The target is MYPU_0500, a nucleoid-associated protein from Mycoplasmatota. The site is a largely acidic surface formed by helices, adjoining loops and a short stretch of strand, and the binder is a 94-residue minibinder that meets it with two helices.

Target sequence: MNNMNINEMLKQAKKMQSEIELKEKELYKKEFTIEKQGLTLVLNGKREVLKIDINEALVDPEDKDILEDLLLLAFNEAMEKIDEAHKEIEKQIPSGKLPF

Starting binder sequence: EGVSEAQIERLRNLKRLQRRLLIRQLDRELRELRASGELGPEEAEEFRAEFIEFLRQMRRDHREILQRFKDGGESAEELEEEIEEAEEEVEELQ

Predicted starting complex, target first:
Amino acid sequence: MNNMNINEMLKQAKKMQSEIELKEKELYKKEFTIEKQGLTLVLNGKREVLKIDINEALVDPEDKDILEDLLLLAFNEAMEKIDEAHKEIEKQIPSGKLPF
Amino acid sequence: EGVSEAQIERLRNLKRLQRRLLIRQLDRELRELRASGELGPEEAEEFRAEFIEFLRQMRRDHREILQRFKDGGESAEELEEEIEEAEEEVEELQ
Repeated sequence: MNNMNINEMLKQAKKMQSEIELKEKELYKKEFTIEKQGLTLVLNGKREVLKIDINEALVDPEDKDILEDLLLLAFNEAMEKIDEAHKEIEKQIPSGKLPF
Repeated sequence: EGVSEAQIERLRNLKRLQRRLLIRQLDRELRELRASGELGPEEAEEFRAEFIEFLRQMRRDHREILQRFKDGGESAEELEEEIEEAEEEVEELQ
């Protein structure tokens, strides 16, 4: 920038901060649904578990290991997706120094 | 006569392990297809429905096999063949 206008730069920085805060608030409300075979999880961007739905076919004492495996896989996948969404917002934050 | 409870329990555990390993393999493959974009939402729903019936059918078939040996309807030699086949299938899935 060959001509610095401090008032315009402050307005732009304030606008950017507001946009990031809005995206984070929206992410906290966003629901992430993981569907496995016979299992559905719903979490939000705050990583709260909102719903667990288990098909009766997975509720069998002889196949307890299947349900446990699918739960582990589903929760880990949910955390990966939520992490990716948080990282996408972080990419919108400039890594460089603001002029003030 | 000659069919032992230990052999029946061995077969039961192998069939349980076989079911578990098949489910893990299917999950890996479906996850890869979703990540590549090759699996759409409608296809995924169809696989989920078919999977549930496949699991129920496998469970029924495995229970029937075990029950036949418990009821004395098949020989110890047939039970040993079934154990060997189950061991081979488990080995292939690992």

All structures and changes in binding described here are computational predictions, and none is a laboratory measurement.

In the starting model, the binder's first helix lays Arg16, Arg19, Arg20 and Arg24 along target Glu62, Asp63, Asp65 and Asp69. Its second helix runs from target Glu35 and Gln37 to target Ala57 and Asp60. Each design is built from, and compared with, the best one so far, called the incumbent.

## Design 1: positions 48, 51 and 59

Arginine 48 to alanine, phenylalanine 51 to alanine and arginine 59 to glutamine can be regarded as a large downgrade to predicted binding. In the incumbent, Arg48 forms a salt bridge with target Glu35, Phe51 rests on target Gln37, and Arg59 pairs with target Asp60 and Asp63. Without the ring and the two charges, the binder cannot be placed reliably.

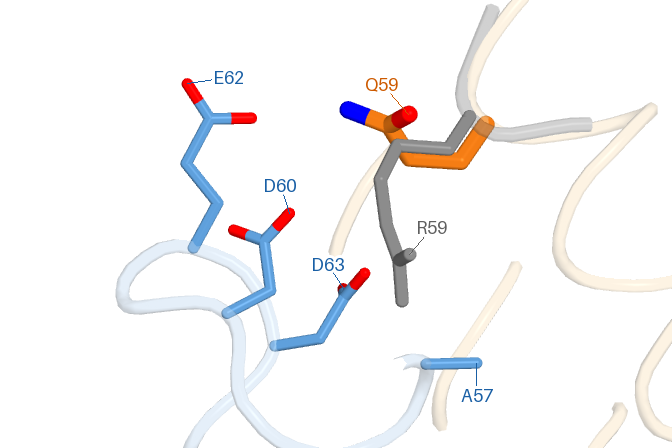
Arginine 59 to glutamine, overlaid on the incumbent's pose near target Asp60 and Asp63, with the old side chain gray, the new one orange and target residues blue. Dashes in these pictures mark polar contacts in a single prediction; the text counts only contacts that most of the models share.

## Design 2: positions 19, 20 and 31

Combining arginine 19 to tyrosine, arginine 20 to glutamate and arginine 31 to glutamate is likely a severe setback. The incumbent's Arg19 pairs with target Asp63, Arg20 with target Asp65 and Asp69, and Arg31 with target Glu80. No dependable pose emerges, plausibly because the new glutamates face carboxylates.

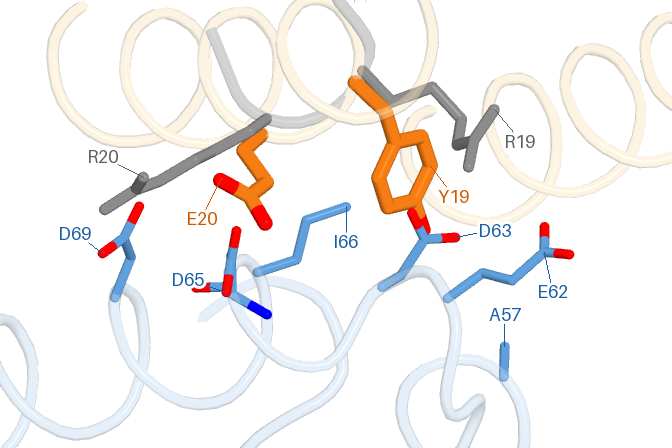
Arginine 20 to glutamate and arginine 19 to tyrosine, overlaid on the incumbent's pose near target Asp63, Asp65 and Asp69.

## Design 3: positions 19, 31 and 51

For arginine 19 to glutamate, arginine 31 to isoleucine and phenylalanine 51 to asparagine, the computed verdict is strongly detrimental. The binder gives up its charged partners for target Asp63 and Glu80 and its ring against target Gln37. Its placement is uncertain, but repulsion between Glu19 and target Asp63 may contribute.

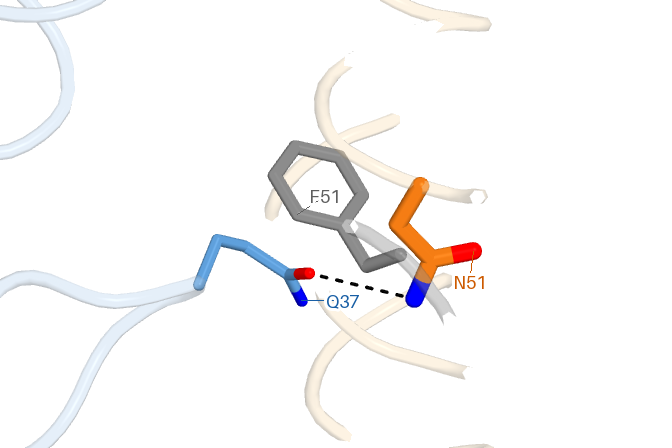
Phenylalanine 51 to asparagine beside target Gln37.

## Design 4: positions 19, 27 and 55

The predicted outcome of arginine 19 to tyrosine, aspartate 27 to lysine and leucine 55 to phenylalanine is a large loss of engagement. Tyr19 cannot keep the salt bridge to target Asp63, and Lys27 would repel target Lys36, which Asp27 attracts. Leu55 only grazes the target. No reliable pose distinguishes these effects.

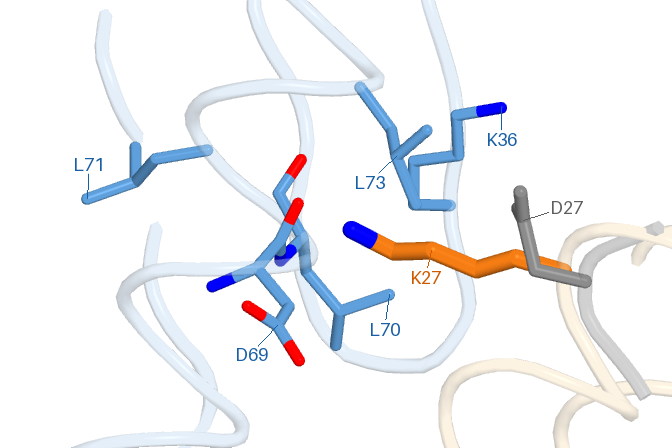
Aspartate 27 to lysine, overlaid on the incumbent's pose near target Lys36, Leu70 and Leu73.

## Design 5: positions 23, 31 and 48

Isoleucine 23 to valine, arginine 31 to glutamine and arginine 48 to asparagine can be regarded as an upgrade to predicted binding. The smaller Val23 preserves hydrophobic contact with target Ile66 and Leu70. Gln31 gives up the salt bridge to target Glu80, while Asn48 exchanges the one to target Glu35 for a hydrogen bond to the backbone of target Gly38.

Elsewhere, Arg34 bonds to the backbone of target Glu35 and Phe51 reaches target Leu58. The two lost bridges thus appear dispensable, perhaps because shorter side chains fit this end of the site better. All three mutations carry forward into the new incumbent.

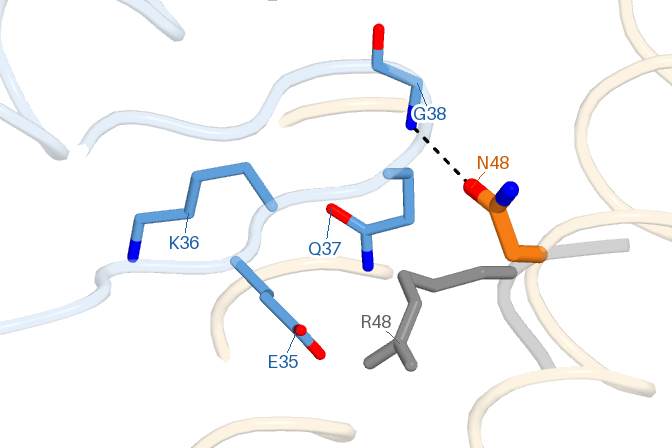
Arginine 48 to asparagine beside target Glu35, Lys36, Gln37 and Gly38.

## Design 6: positions 16, 30 and 56

Combining arginine 16 to asparagine, leucine 30 to tyrosine and arginine 56 to phenylalanine is likely a major setback. The incumbent's Arg16 bonds to the backbone of target Glu62, while Leu30 and Arg56 touch target Gln37 and Ala57, respectively. Asparagine may be too short and the rings too bulky, though the pose is too uncertain to tell.

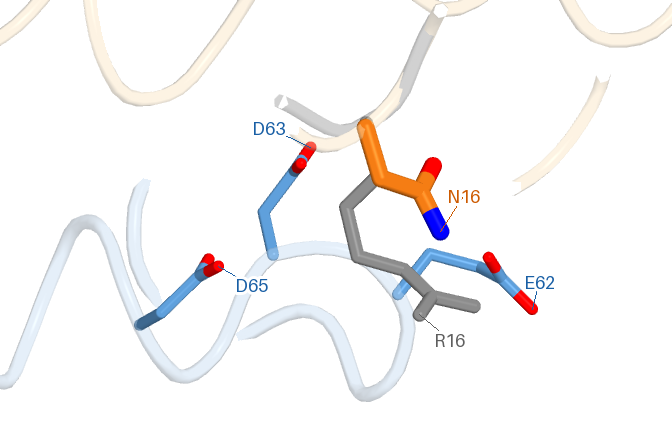
Arginine 16 to asparagine, overlaid on the incumbent's pose near target Glu62, Asp63 and Asp65.

## Design 7: positions 24, 27 and 59

For arginine 24 to glutamate, aspartate 27 to glutamate and arginine 59 to glutamine, the computed verdict is highly detrimental. An acid replaces the arginine lying against target Asp69, and Gln59 offers no charge to target Asp60 and Asp63. The binder finds no settled position, consistent with poorer charge complementarity.

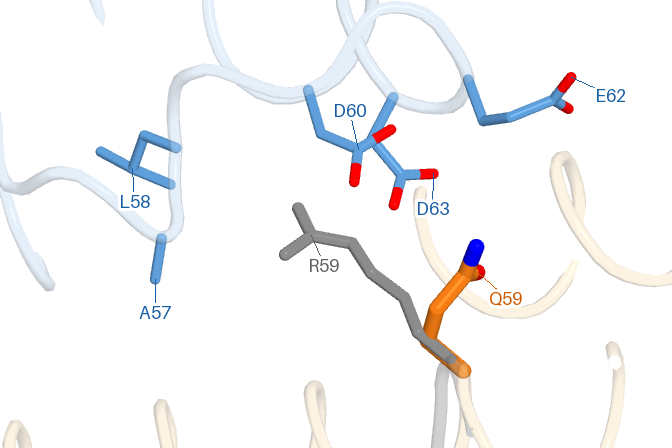
Arginine 59 to glutamine, overlaid on the incumbent's pose near target Ala57, Asp60 and Asp63.

## Design 8: positions 19, 24 and 59

The predicted outcome of arginine 19 to glutamine, arginine 24 to lysine and arginine 59 to leucine is a steep loss of engagement. Position 24 stays positive, but both Arg19 and Arg59 pair with target Asp63 in the incumbent. Neutralizing them together may explain why no credible complex is modelled.

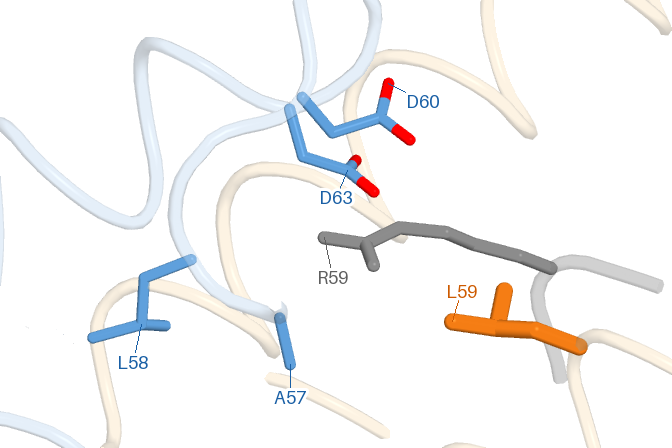
Arginine 59 to leucine, overlaid on the incumbent's pose near target Asp60 and Asp63.

## Design 9: positions 16, 23 and 59

Arginine 16 to lysine, valine 23 to isoleucine and arginine 59 to lysine amount to a large downgrade to predicted binding. Charge is conserved and isoleucine fits the starting design, yet the pose becomes unreliable. Arg16 and Arg59 bond to the backbone of target Glu62 and Ala57, respectively, so arginine's reach and multiple hydrogen bond donors may matter beyond its charge.

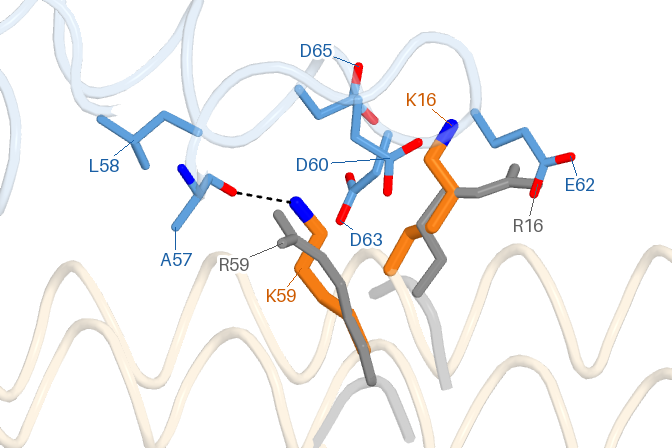
Arginine 59 to lysine and arginine 16 to lysine near target Ala57, Asp60, Glu62 and Asp63.

## Design 10: positions 27, 34 and 51

Combining aspartate 27 to tryptophan, arginine 34 to lysine and phenylalanine 51 to tyrosine is likely a setback. Trp27 spreads across target Lys36, Gln37, Leu70, Leu73 and Ala74, but forfeits the salt bridge to that lysine. Lys34 loses the bond to the backbone of target Glu35, and Tyr51 no longer reaches target Leu58. The added contact surface apparently fails to repay these losses.

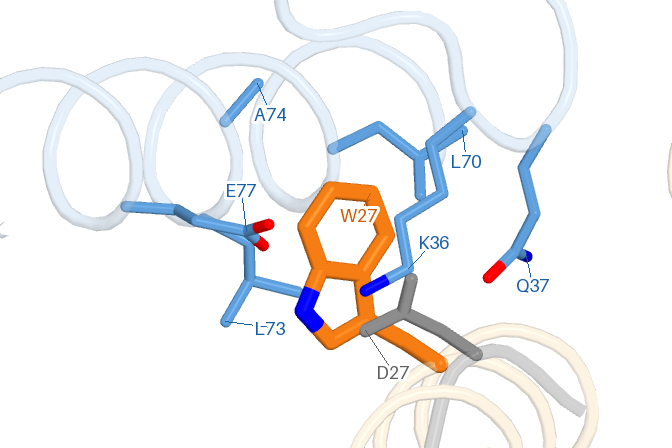
Aspartate 27 to tryptophan among target Lys36, Gln37, Leu70, Leu73 and Ala74.

## Design 11: positions 45, 51 and 52

For glutamate 45 to lysine, phenylalanine 51 to alanine and isoleucine 52 to leucine, the computed verdict is beneficial. Leu52 keeps the contacts with target Asn55 and Ala57 and adds target Gly38 and Leu58. Ala51 relinquishes target Leu58 but still meets target Gln37, which gains a hydrogen bond to the binder's backbone at Val23. Lys45 only brushes target Glu35.

Removing the ring may let leucine, which branches farther from the backbone than isoleucine, settle more closely, although no mutation is tested alone. This design becomes the incumbent.

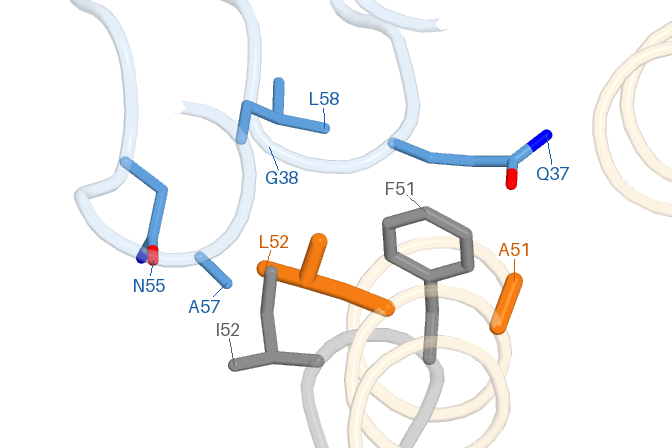
Isoleucine 52 to leucine and phenylalanine 51 to alanine near target Gln37, Gly38, Asn55, Ala57 and Leu58.

## Design 12: positions 18, 57 and 71

The predicted outcome of glutamine 18 to lysine, glutamine 57 to arginine and aspartate 71 to arginine is essentially no change in engagement. None of these positions holds a lasting target contact before or after, although Arg34 gains a salt bridge to target Glu77. Positive charge away from the interface seems to offer little, and the incumbent stays.

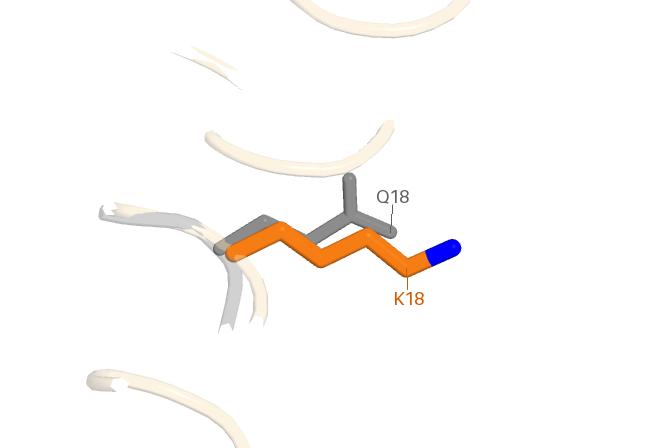
Glutamine 18 to lysine, with no target residue close enough to draw.

## Design 13: positions 26, 48 and 52

Leucine 26 to tyrosine, asparagine 48 to glutamine and leucine 52 to alanine can be regarded as a sharp downgrade to predicted binding. Position 26 remains marginal, and Gln48 adds bonds to the backbone of target Glu35 and Gln37. Ala52, however, touches only target Gln37, and Arg20 loses its hold on target Asp65 and Ile66. Uncovering the patch beneath Leu52 plausibly outweighs the new hydrogen bonds.

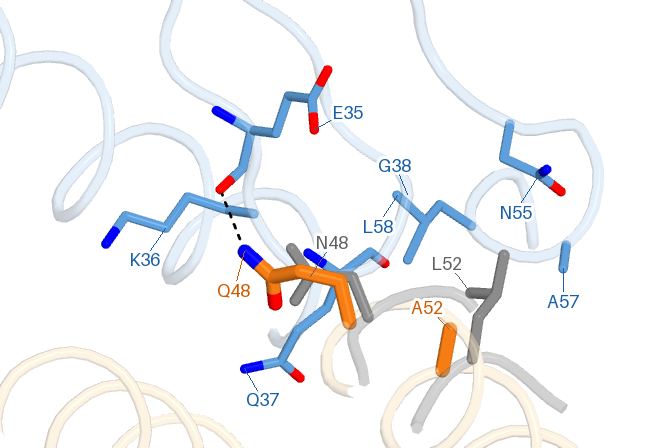
Asparagine 48 to glutamine and leucine 52 to alanine near target Glu35, Gln37, Asn55 and Leu58.

## Design 14: positions 27, 48 and 59

Combining aspartate 27 to glutamate, asparagine 48 to alanine and arginine 59 to glutamine is likely a severe setback. The acid facing target Lys36 lengthens, the side chain against target Lys36 and Gln37 shrinks, and the charge bridging target Asp60 and Asp63 disappears. With no trustworthy pose, their shares remain unresolved.

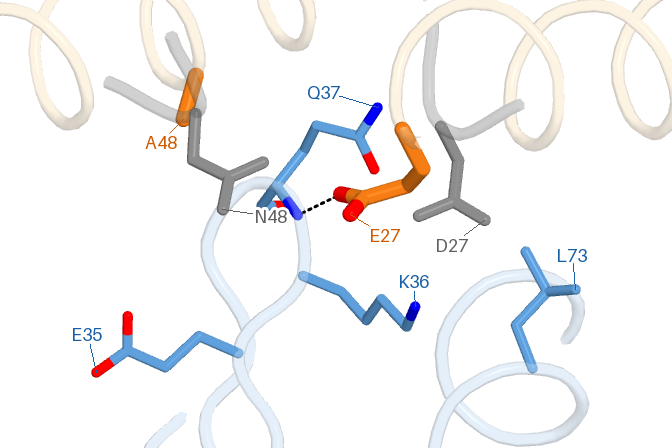
Aspartate 27 to glutamate and asparagine 48 to alanine near target Glu35, Lys36 and Gln37.

## Design 15: positions 23, 26 and 27

For valine 23 to lysine, leucine 26 to asparagine and aspartate 27 to glutamate, the computed verdict is strongly detrimental. Val23 sits against target Ile66 and Leu70, where burying a charge would probably be costly. The binder's placement is unresolved, and Glu27 may also disturb the pairing with target Lys36.

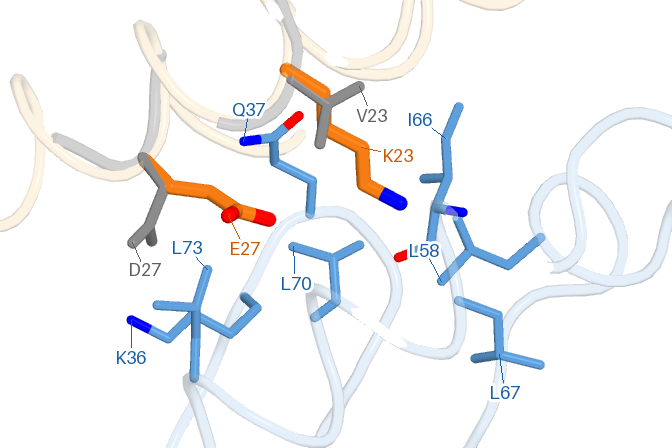
Valine 23 to lysine and aspartate 27 to glutamate, overlaid on the incumbent's pose near target Lys36, Ile66 and Leu70.

## Design 16: positions 27, 51 and 59

The predicted outcome of aspartate 27 to glutamate, alanine 51 to leucine and arginine 59 to leucine is a large loss of engagement. Leu59 cannot reproduce arginine's polar bonds to target Ala57, Asp60 and Asp63, and Leu51 adds bulk beside target Gln37. No firm pose is available to single out a cause.

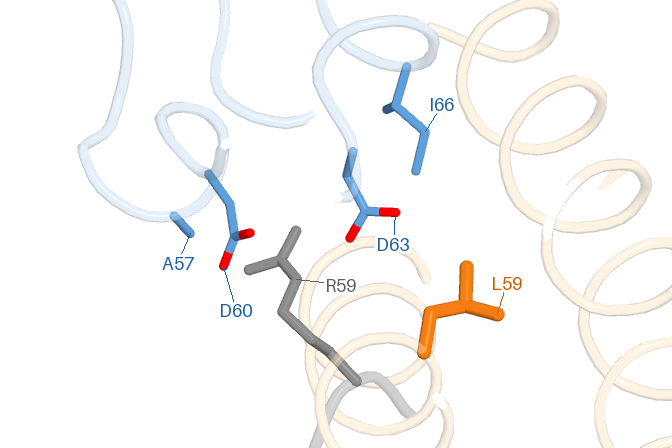
Arginine 59 to leucine, overlaid on the incumbent's pose near target Ala57, Asp60, Asp63 and Ile66.

## Design 17: positions 19, 23 and 24

Arginine 19 to methionine, valine 23 to threonine and arginine 24 to proline amount to a major downgrade to predicted binding. Arginines pairing with target Glu62, Asp63 and Asp69 are removed, and a hydroxyl would face the nonpolar target Ile66 and Leu70. Proline may also distort the first helix, and no convincing complex results.

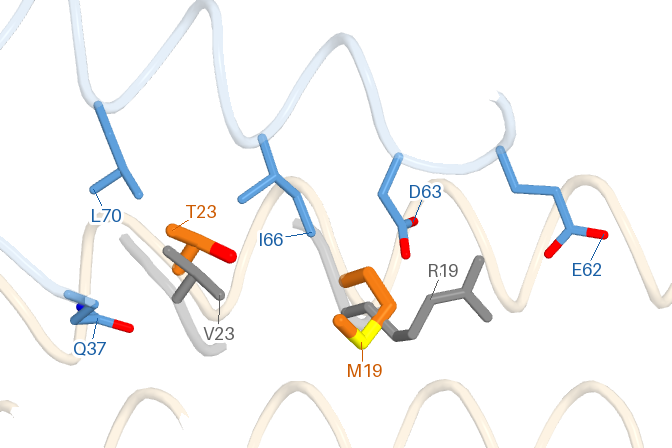
Valine 23 to threonine and arginine 19 to methionine, overlaid on the incumbent's pose near target Glu62, Asp63, Ile66 and Leu70.

## Design 18: positions 20, 52 and 59

Combining arginine 20 to isoleucine, leucine 52 to phenylalanine and arginine 59 to lysine is likely a large setback. Ile20 still touches target Ile66 but loses the salt bridges to target Asp65 and Asp69. Phe52 trades target Ala57 for Gln37, and Lys59 keeps its salt bridges but drops the bond to the backbone of target Ala57. The lost polar contacts are a plausible cause.

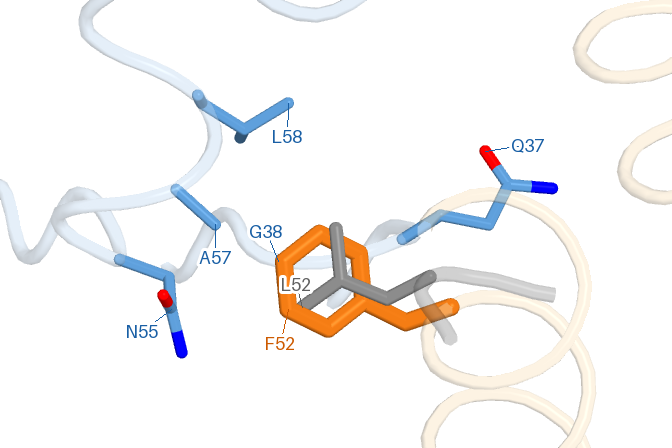
Leucine 52 to phenylalanine near target Gln37, Gly38, Asn55, Ala57 and Leu58.

## Design 19: positions 31, 34 and 45

For glutamine 31 to leucine, arginine 34 to methionine and lysine 45 to glutamate, the computed verdict is inconsequential. Position 31 still skims target Lys36 and Glu77, Met34 removes a like charge near target Lys81, and Glu45 makes no lasting contact. These positions appear peripheral, and the incumbent is retained.

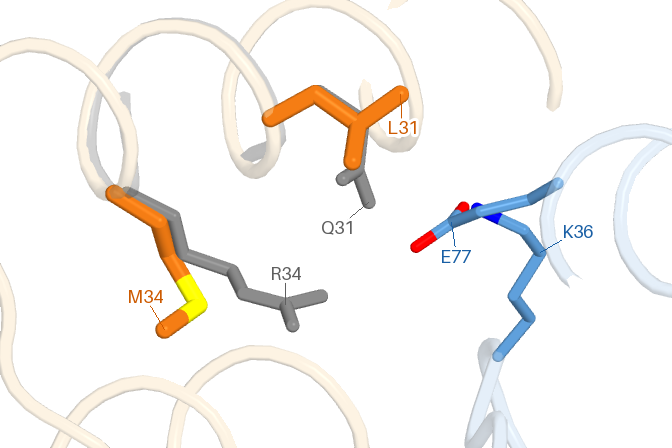
Glutamine 31 to leucine and arginine 34 to methionine near target Lys36 and Glu77.

## What the predictions favor

Design 11 is the best overall, with a confidently modelled interface and better predicted binding than the start. It carries Val23, Gln31 and Asn48 from design 5, together with Lys45, Ala51 and Leu52.

Final binder sequence: EGVSEAQIERLRNLKRLQRRLLVRQLDRELQELRASGELGPEEAKEFNAEALEFLRQMRRDHREILQRFKDGGESAEELEEEIEEAEEEVEELQ

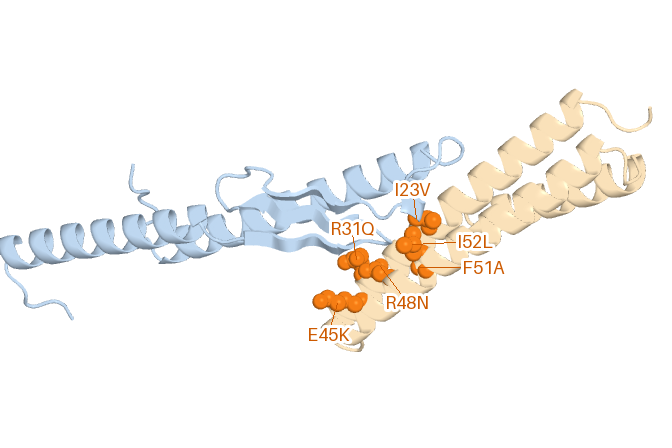
The final complex, with the target pale blue, the binder pale orange and side chains that differ from the start as orange spheres.

Because the mutations come in groups, preferences at single positions are inferences. The predictions favor arginine at binder positions 16, 19, 20, 24 and 59, facing the target's acidic stretch from Asp60 to Asp69, where binder Arg63 also forms salt bridges. Every design that replaces one of those five fares far worse, even with lysine.

They also favor a compact hydrophobic residue at position 23 against target Ile66 and Leu70, aspartate at 27 opposite target Lys36, and leucine at 52 over target Gly38, Asn55, Ala57 and Leu58, with small neighbors at 48 and 51. Binder positions 18, 31, 34, 45, 57 and 71 appear tolerant. The predictions argue against acids facing the acidic stretch, polar residues at 23, proline within the first helix, longer or positive side chains at 27, and either alanine or phenylalanine at 52.